# Interface Substitutions in a Minibinder Directed at MraZ

MraZ is a bacterial transcriptional regulator. The site considered here is largely helical, with exposed hydrophobic side chains among charged ones, and is bordered by a short strand and loop.

Target sequence: MHAFVSTIEMKTDAKGRVSIPKPFRDVLKADGFEGLYCIPSPDGQSVDAGGKRLFSMFEAKLAALDPTSFDYDLLATAFFGESEILSLDKEGRIALPPRLKALVGIDGQVVFVGKGHKFQIWSPERYQAYRDQAVSAARRVLWGDQATTSAAPVGSAS

Starting minibinder, 93 residues: SEREREQRRLLRRALRLIRRFDRYYRRGDEEALARLKDEQKLAAREIWDFLKKYPDDASPQTLKLRRYFLFFVFYVVLGDEPLIRGMRRAARE

Folding the sequences together gives this model.
Amino acid sequence: MHAFVSTIEMKTDAKGRVSIPKPFRDVLKADGFEGLYCIPSPDGQSVDAGGKRLFSMFEAKLAALDPTSFDYDLLATAFFGESEILSLDKEGRIALPPRLKALVGIDGQVVFVGKGHKFQIWSPERYQAYRDQAVSAARRVLWGDQATTSAAPVGSAS
Amino acid sequence: SEREREQRRLLRRALRLIRRFDRYYRRGDEEALARLKDEQKLAAREIWDFLKKYPDDASPQTLKLRRYFLFFVFYVVLGDEPLIRGMRRAARE
Repeated sequence: MHAFVSTIEMKTDAKGRVSIPKPFRDVLKADGFEGLYCIPSPDGQSVDAGGKRLFSMFEAKLAALDPTSFDYDLLATAFFGESEILSLDKEGRIALPPRLKALVGIDGQVVFVGKGHKFQIWSPERYQAYRDQAVSAARRVLWGDQATTSAAPVGSAS
Repeated sequence: SEREREQRRLLRRALRLIRRFDRYYRRGDEEALARLKDEQKLAAREIWDFLKKYPDDASPQTLKLRRYFLFFVFYVVLGDEPLIRGMRRAARE
């Protein structure tokens, strides 16, 4: 099974389109989906994107629900009503809908982040902020907080 | 306007539900979390009805409502751990 890996920055062109990196296009083709399925990430910071594996995961969740139930209606609304299936052009480019770009703060440049069975599309600014928070948290876990060992016995250090 | 009033009402309701979720989750109060799900489903329905009425509204407040709609639906139906983390982050906003 091919996997979406790596972090790759790309620019939008003059028409607001962006090339999906070739490694991600190769995985998407192997995944066997026509187009690119896109849905906002649950925290609204990025877009989840992928092919058949991502799409089929949601289909399986719907199939497990009674189609006349309230739960089915809610999930189907989110899955089909808030997502997009985007076409790749001959050059491997997509046009992100303005609503998705506004939601996740994309303007001019994007970061593609592999997550195995899917990838994510981020603004560089939000991805940098996410990465900075992750680095700060890792430093605390690995080396401890020097400020807490020298100054405060108890406190909410970051 | 009526849109702005409805928008504010829905935002306040959704945020109260998100903050209650964070509180119950921290306490490990599984009964309270289970009872909260019915309220979250109803709120998701009301938010969706608003979003359908104003499909082109890209204001920051309506974008928050779209995010909260997704939180409630995906959390309540799927229960996925990344969704839980996203909702708890939103509670701090």

All effects on binding described here come from computed structures, and neither structures nor outcomes have been measured experimentally. Each variant is compared with the baseline, the best design up to that point. Target residues are marked as MraZ's or the target's; all others belong to the binder.

## The contact face of helices 2 and 3

R67V and F69Y, both in helix 3, are predicted to be tolerated together, and the starting design remains the baseline. Position 67 only grazes MraZ with either side chain. Y69 keeps the packing of F69 against target A78 and E82, losing target T77 but hydrogen-bonding to the backbone of that alanine, so gain and loss may cancel.

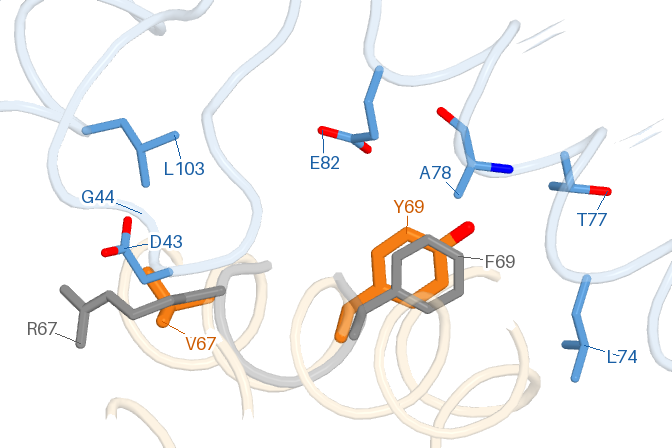
R67V and F69Y near target D43, G44, A78 and E82, with old side chains gray, new ones orange and target residues blue. Dashes in these pictures mark polar contacts in a single prediction; only those that persist from model to model count as bonds in the text.

L78R, further along helix 3, is predicted to diminish binding. The leucine rests against target K61, whereas the variant cannot be placed reliably on MraZ. Repulsion between arginine and that lysine is a plausible cause.

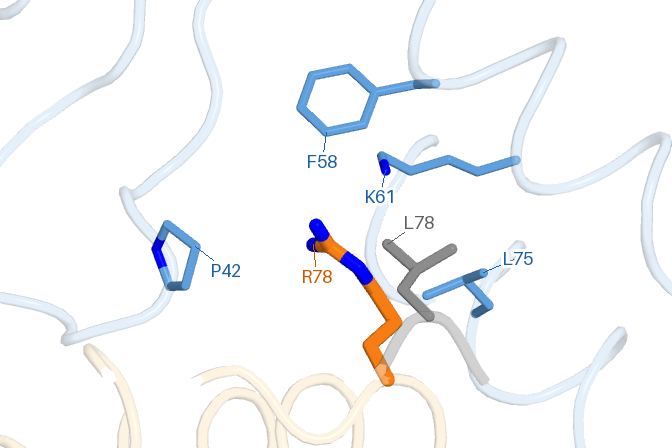
L78R beside target F58, K61 and L75.

In the same helix, V73F is inferior by the score. Valine fits among target L74, L75 and A78, and with phenylalanine no dependable binding arrangement emerges. The ring may be too large for this hydrophobic recess.

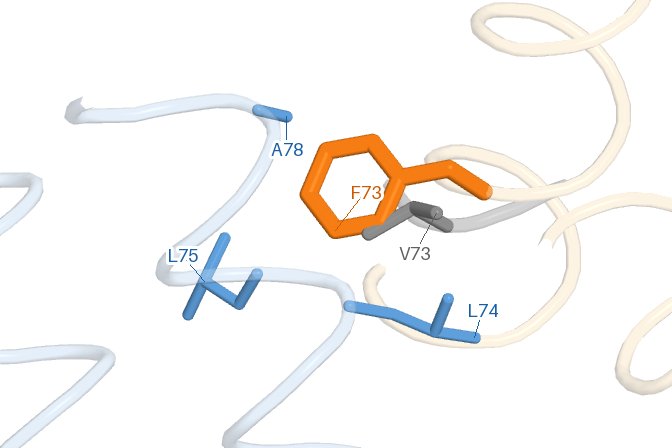
V73F with target L74, L75 and A78.

With K41L and L42V in helix 2, predicted binding is weaker. K41 lies along target F70 and L74 and forms a salt bridge to target D71, while L42 merely brushes target F70. The variant's placement is uncertain; loss of the charge pair is a likely explanation, although the substitutions are not separated.

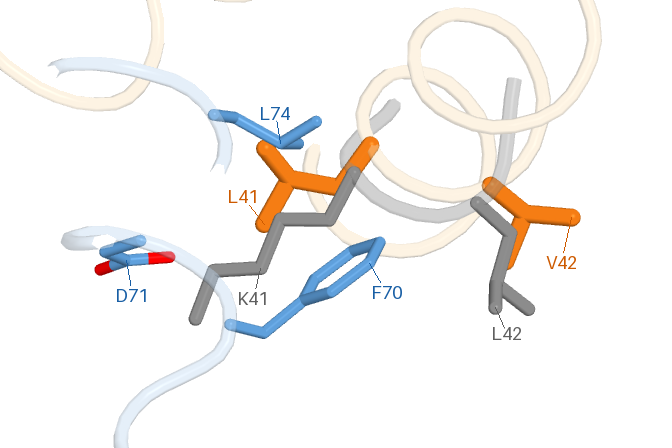
K41L and L42V near target F70, D71 and L74.

R45S, a turn further along, leaves predicted binding about the same and is not retained. Serine preserves the contact with target F70 but gives up the salt bridge to target D73, while L78 gains packing on target L75. This salt bridge appears dispensable.

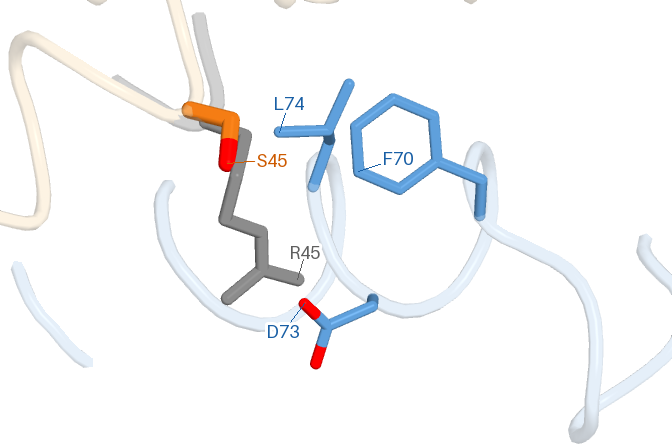
R45S alongside target F70, D73 and L74.

## The connecting loop and flanking helices

K52E in helix 2 and A58L in the following loop are together predicted to boost binding, and both enter the baseline. Position 52 has no persistent partner before or after. A58 has none either, but leucine reaches target P98 and R99. This added nonpolar packing probably explains the gain, though the charge reversal at 52 may contribute.

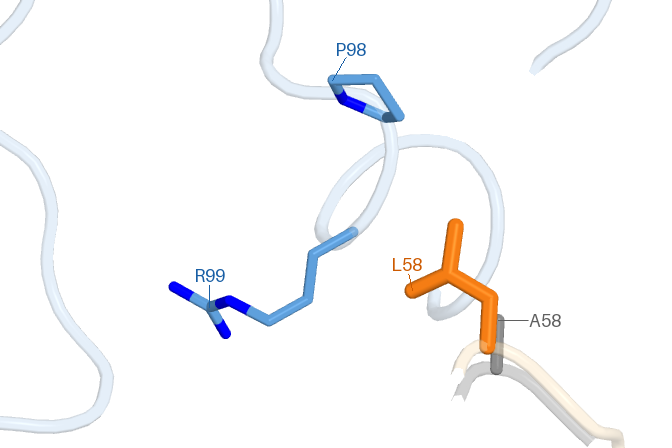
A58L with target P98 and R99.

In helix 4, E81F is predicted to be neutral and is not carried forward. Neither glutamate nor phenylalanine engages MraZ consistently, so the extra hydrophobic surface apparently has nothing to cover.

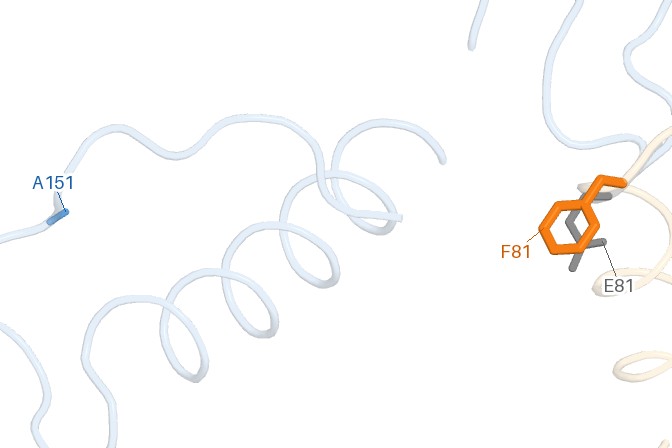
E81F shown with target A151.

W48L, in helix 2, is predicted to be damaging. Tryptophan spans target T77, G81 and E82, while leucine reaches only the threonine. A44 gains contact with target L74, but L58 loses target P98. The broad indole seems suited to the flat surface that a glycine leaves on a helix.

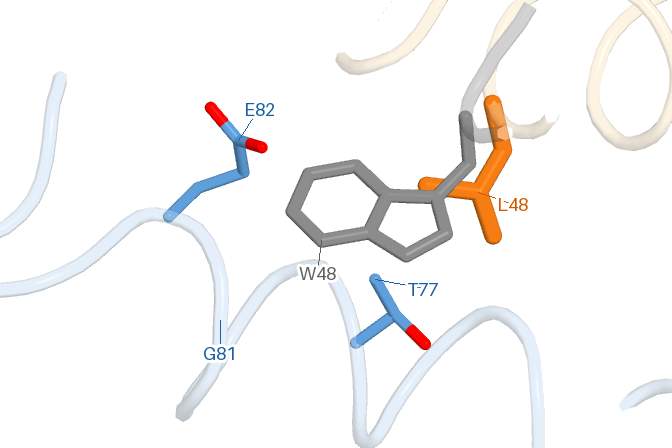
W48L against target T77, G81 and E82.

A44S, one turn earlier, is level with the baseline by the score and does not replace it. Both small side chains only skim target L74, which fits the lack of effect.

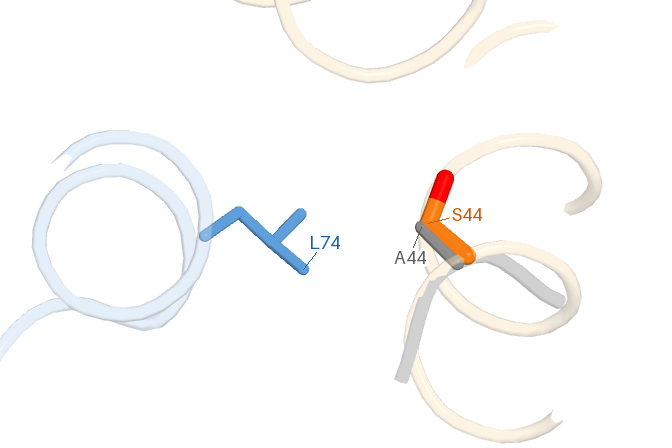
A44S next to target L74.

Combining K41F in helix 2 with V73L in helix 3 is predicted to diminish binding sharply, and the complex is no longer modelled with confidence. Phenylalanine cannot replace the salt bridge to target D71, and leucine may crowd the space that valine fills beside target L74, L75 and A78. Either or both could be responsible.

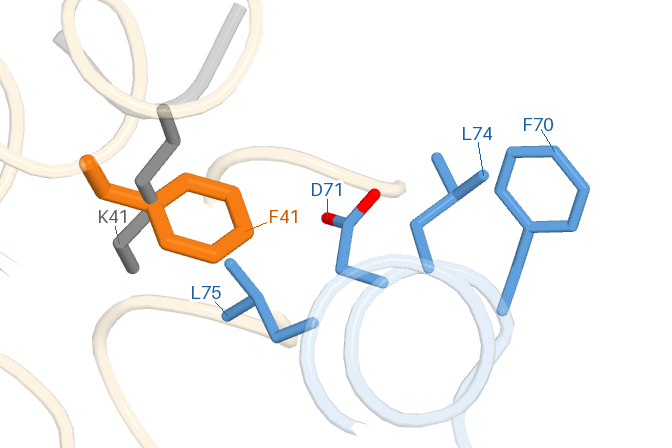
K41F among target F70, D71, L74 and L75.

E81Q makes little difference to predicted binding, so the baseline stands. This helix 4 position again has no lasting contact, and its negative charge appears unimportant.

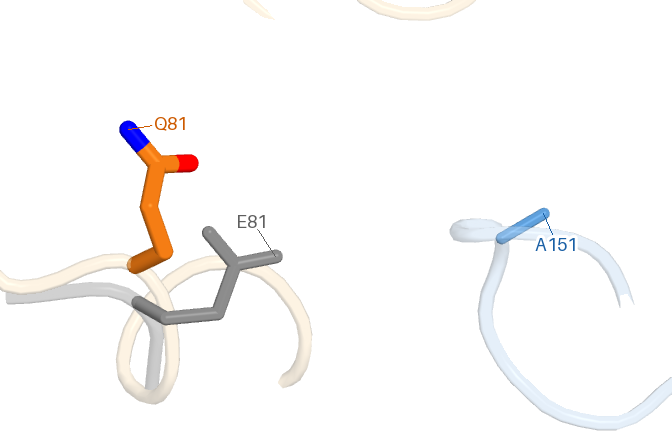
E81Q shown with target A151.

## Charge pairs and the surface around MraZ P42

K41R is predicted to be advantageous and joins the baseline. From helix 2, arginine makes the same contacts as lysine, lying along target F70 and L74 and pairing with target D71. The contacts therefore do not explain the gain, although a flat guanidinium group can offer a carboxylate better hydrogen-bond geometry.

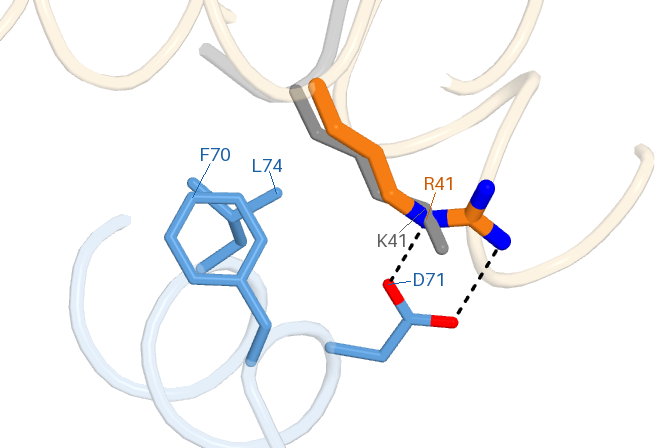
K41R with target F70, D71 and L74.

The variant carrying F69M in helix 3 and L83R in helix 4 is inferior by the score. Methionine keeps target E82 but loses the ring's contacts with target T77 and A78, although F74 picks up the latter. Position 83 meets target P42 with either side chain. Reduced coverage at 69 may be the cause, but the long, charged arginine could also matter.

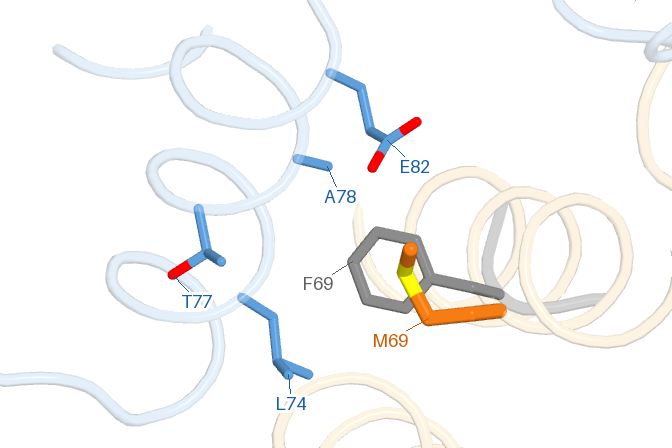
F69M near target T77, A78 and E82.

D80S, in the loop before helix 4, and P82A, within that helix, are predicted to be tolerated; neither is kept. Only a glancing contact between D80 and target P42 disappears, and position 82 has no steady partner in either form.

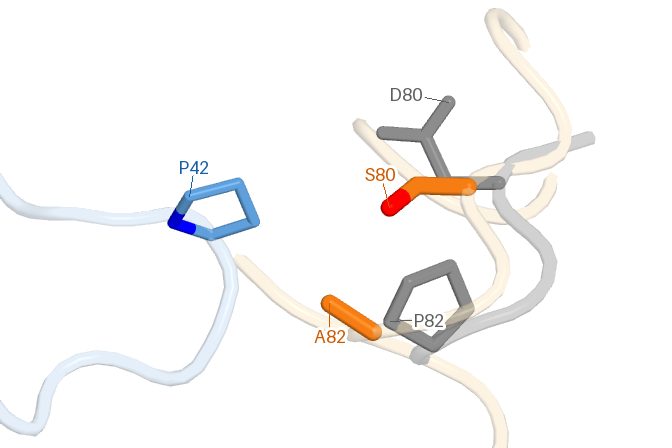
D80S and P82A beside target P42.

Predicted binding is essentially unchanged by L70N in helix 3, and the baseline keeps its leucine. That leucine sits against target P40, P42 and E82, which asparagine only grazes, while F74 gains contact with target A78. The contacts do not clearly explain why losing this packing costs so little.

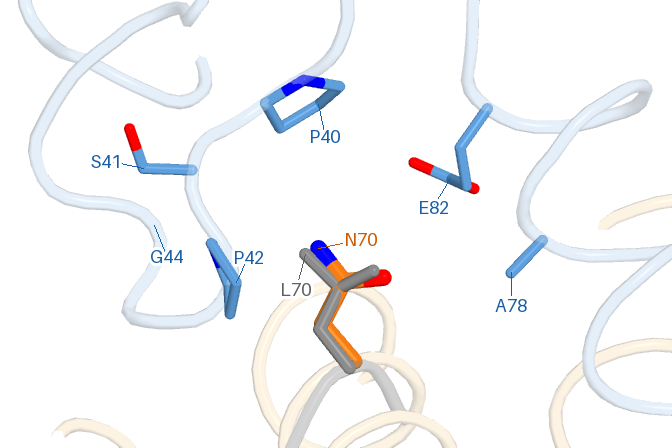
L70N with target P40, S41, P42 and E82.

A turn earlier, R66M is predicted to be severely damaging. R66 forms a salt bridge with target E82 and lies against target R99 despite their like charges. Methionine would remove that repulsion, yet the variant has no reliable placement, suggesting that the salt bridge matters much more.

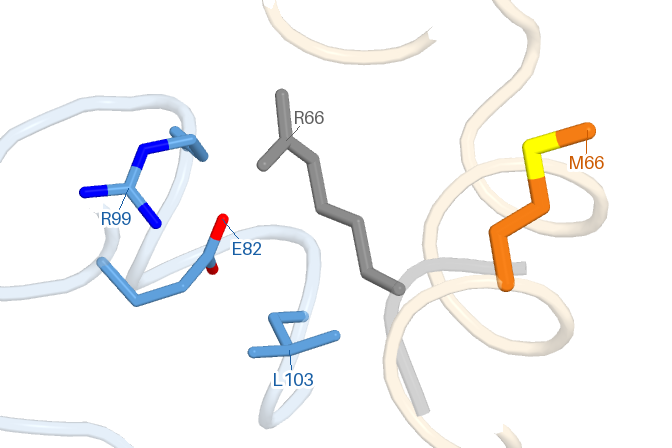
R66M, laid onto the earlier design's pose, with target E82, R99 and L103.

With L83A in helix 4, predicted binding is far stronger, and the variant becomes the baseline. Leucine presses on target P42, whereas alanine hardly reaches it. Instead, D80 and P82 settle against that proline, and L70 gains target A78. The smaller side chain probably lets the neighbouring surface approach MraZ more closely.

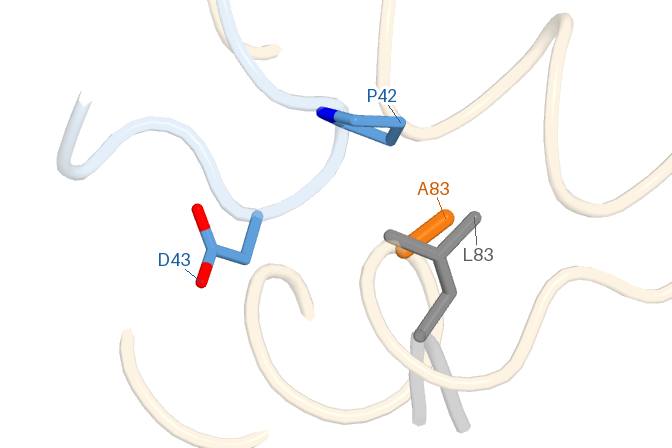
L83A near target P42 and D43.

R41M in helix 2, paired with the loop substitution D80A, is predicted to diminish binding. Methionine still touches target F70, D71 and L74 but forms no salt bridge, and A80 remains against target P42. Elsewhere, R45 gains target L74 and L78 gains target F79, while R67 loses target L103 and L70 loses target A78 and E82. The missing charge at 41 is a likely cause, though D80A may share responsibility.

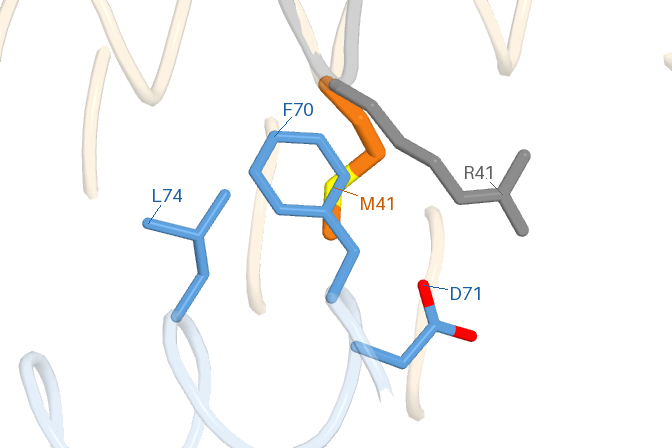
R41M with target F70, D71 and L74.

## The interface as a whole

The best design carries K41R, K52E, A58L and L83A. It is far superior to the start by the score, and its interface is modelled with confidence.

Final sequence: SEREREQRRLLRRALRLIRRFDRYYRRGDEEALARLKDEQRLAAREIWDFLEKYPDDLSPQTLKLRRYFLFFVFYVVLGDEPAIRGMRRAARE

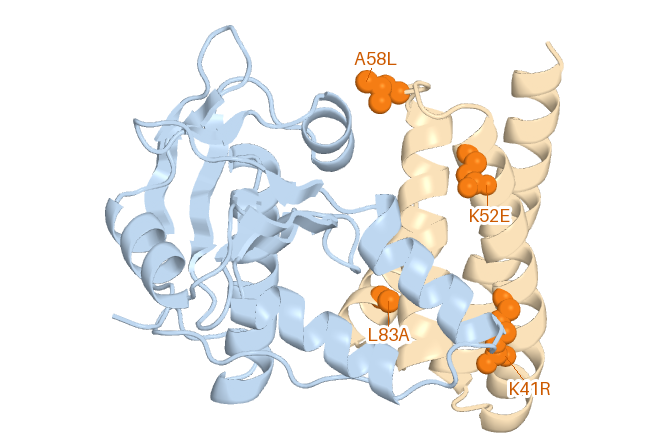
The final complex, with MraZ pale blue, the binder pale orange and side chains that differ from the start as orange spheres.

The predictions favor a hydrophobic face held by two positive side chains: R66 opposite target E82, and arginine in preference to lysine at 41, opposite target D71. Between them, they favor the broad ring of W48, a compact valine at 73 and probably an aromatic residue at 69. At the edges, leucine at 58 appears useful for reaching target P98 and R99, while position 83 is better small, as alanine, beside target P42. Positions 44, 45, 67, 70 and 81 accept the substitutions tried, as do 80 and 82 before L83A brings them into the interface.

The changes to avoid are removing the positive charge at 66, shrinking 48, enlarging 73, and placing arginine at 78 beside target K61. A neutral side chain at 41 also looks unfavorable: every variant with one has weaker predicted binding, although each carries a second substitution.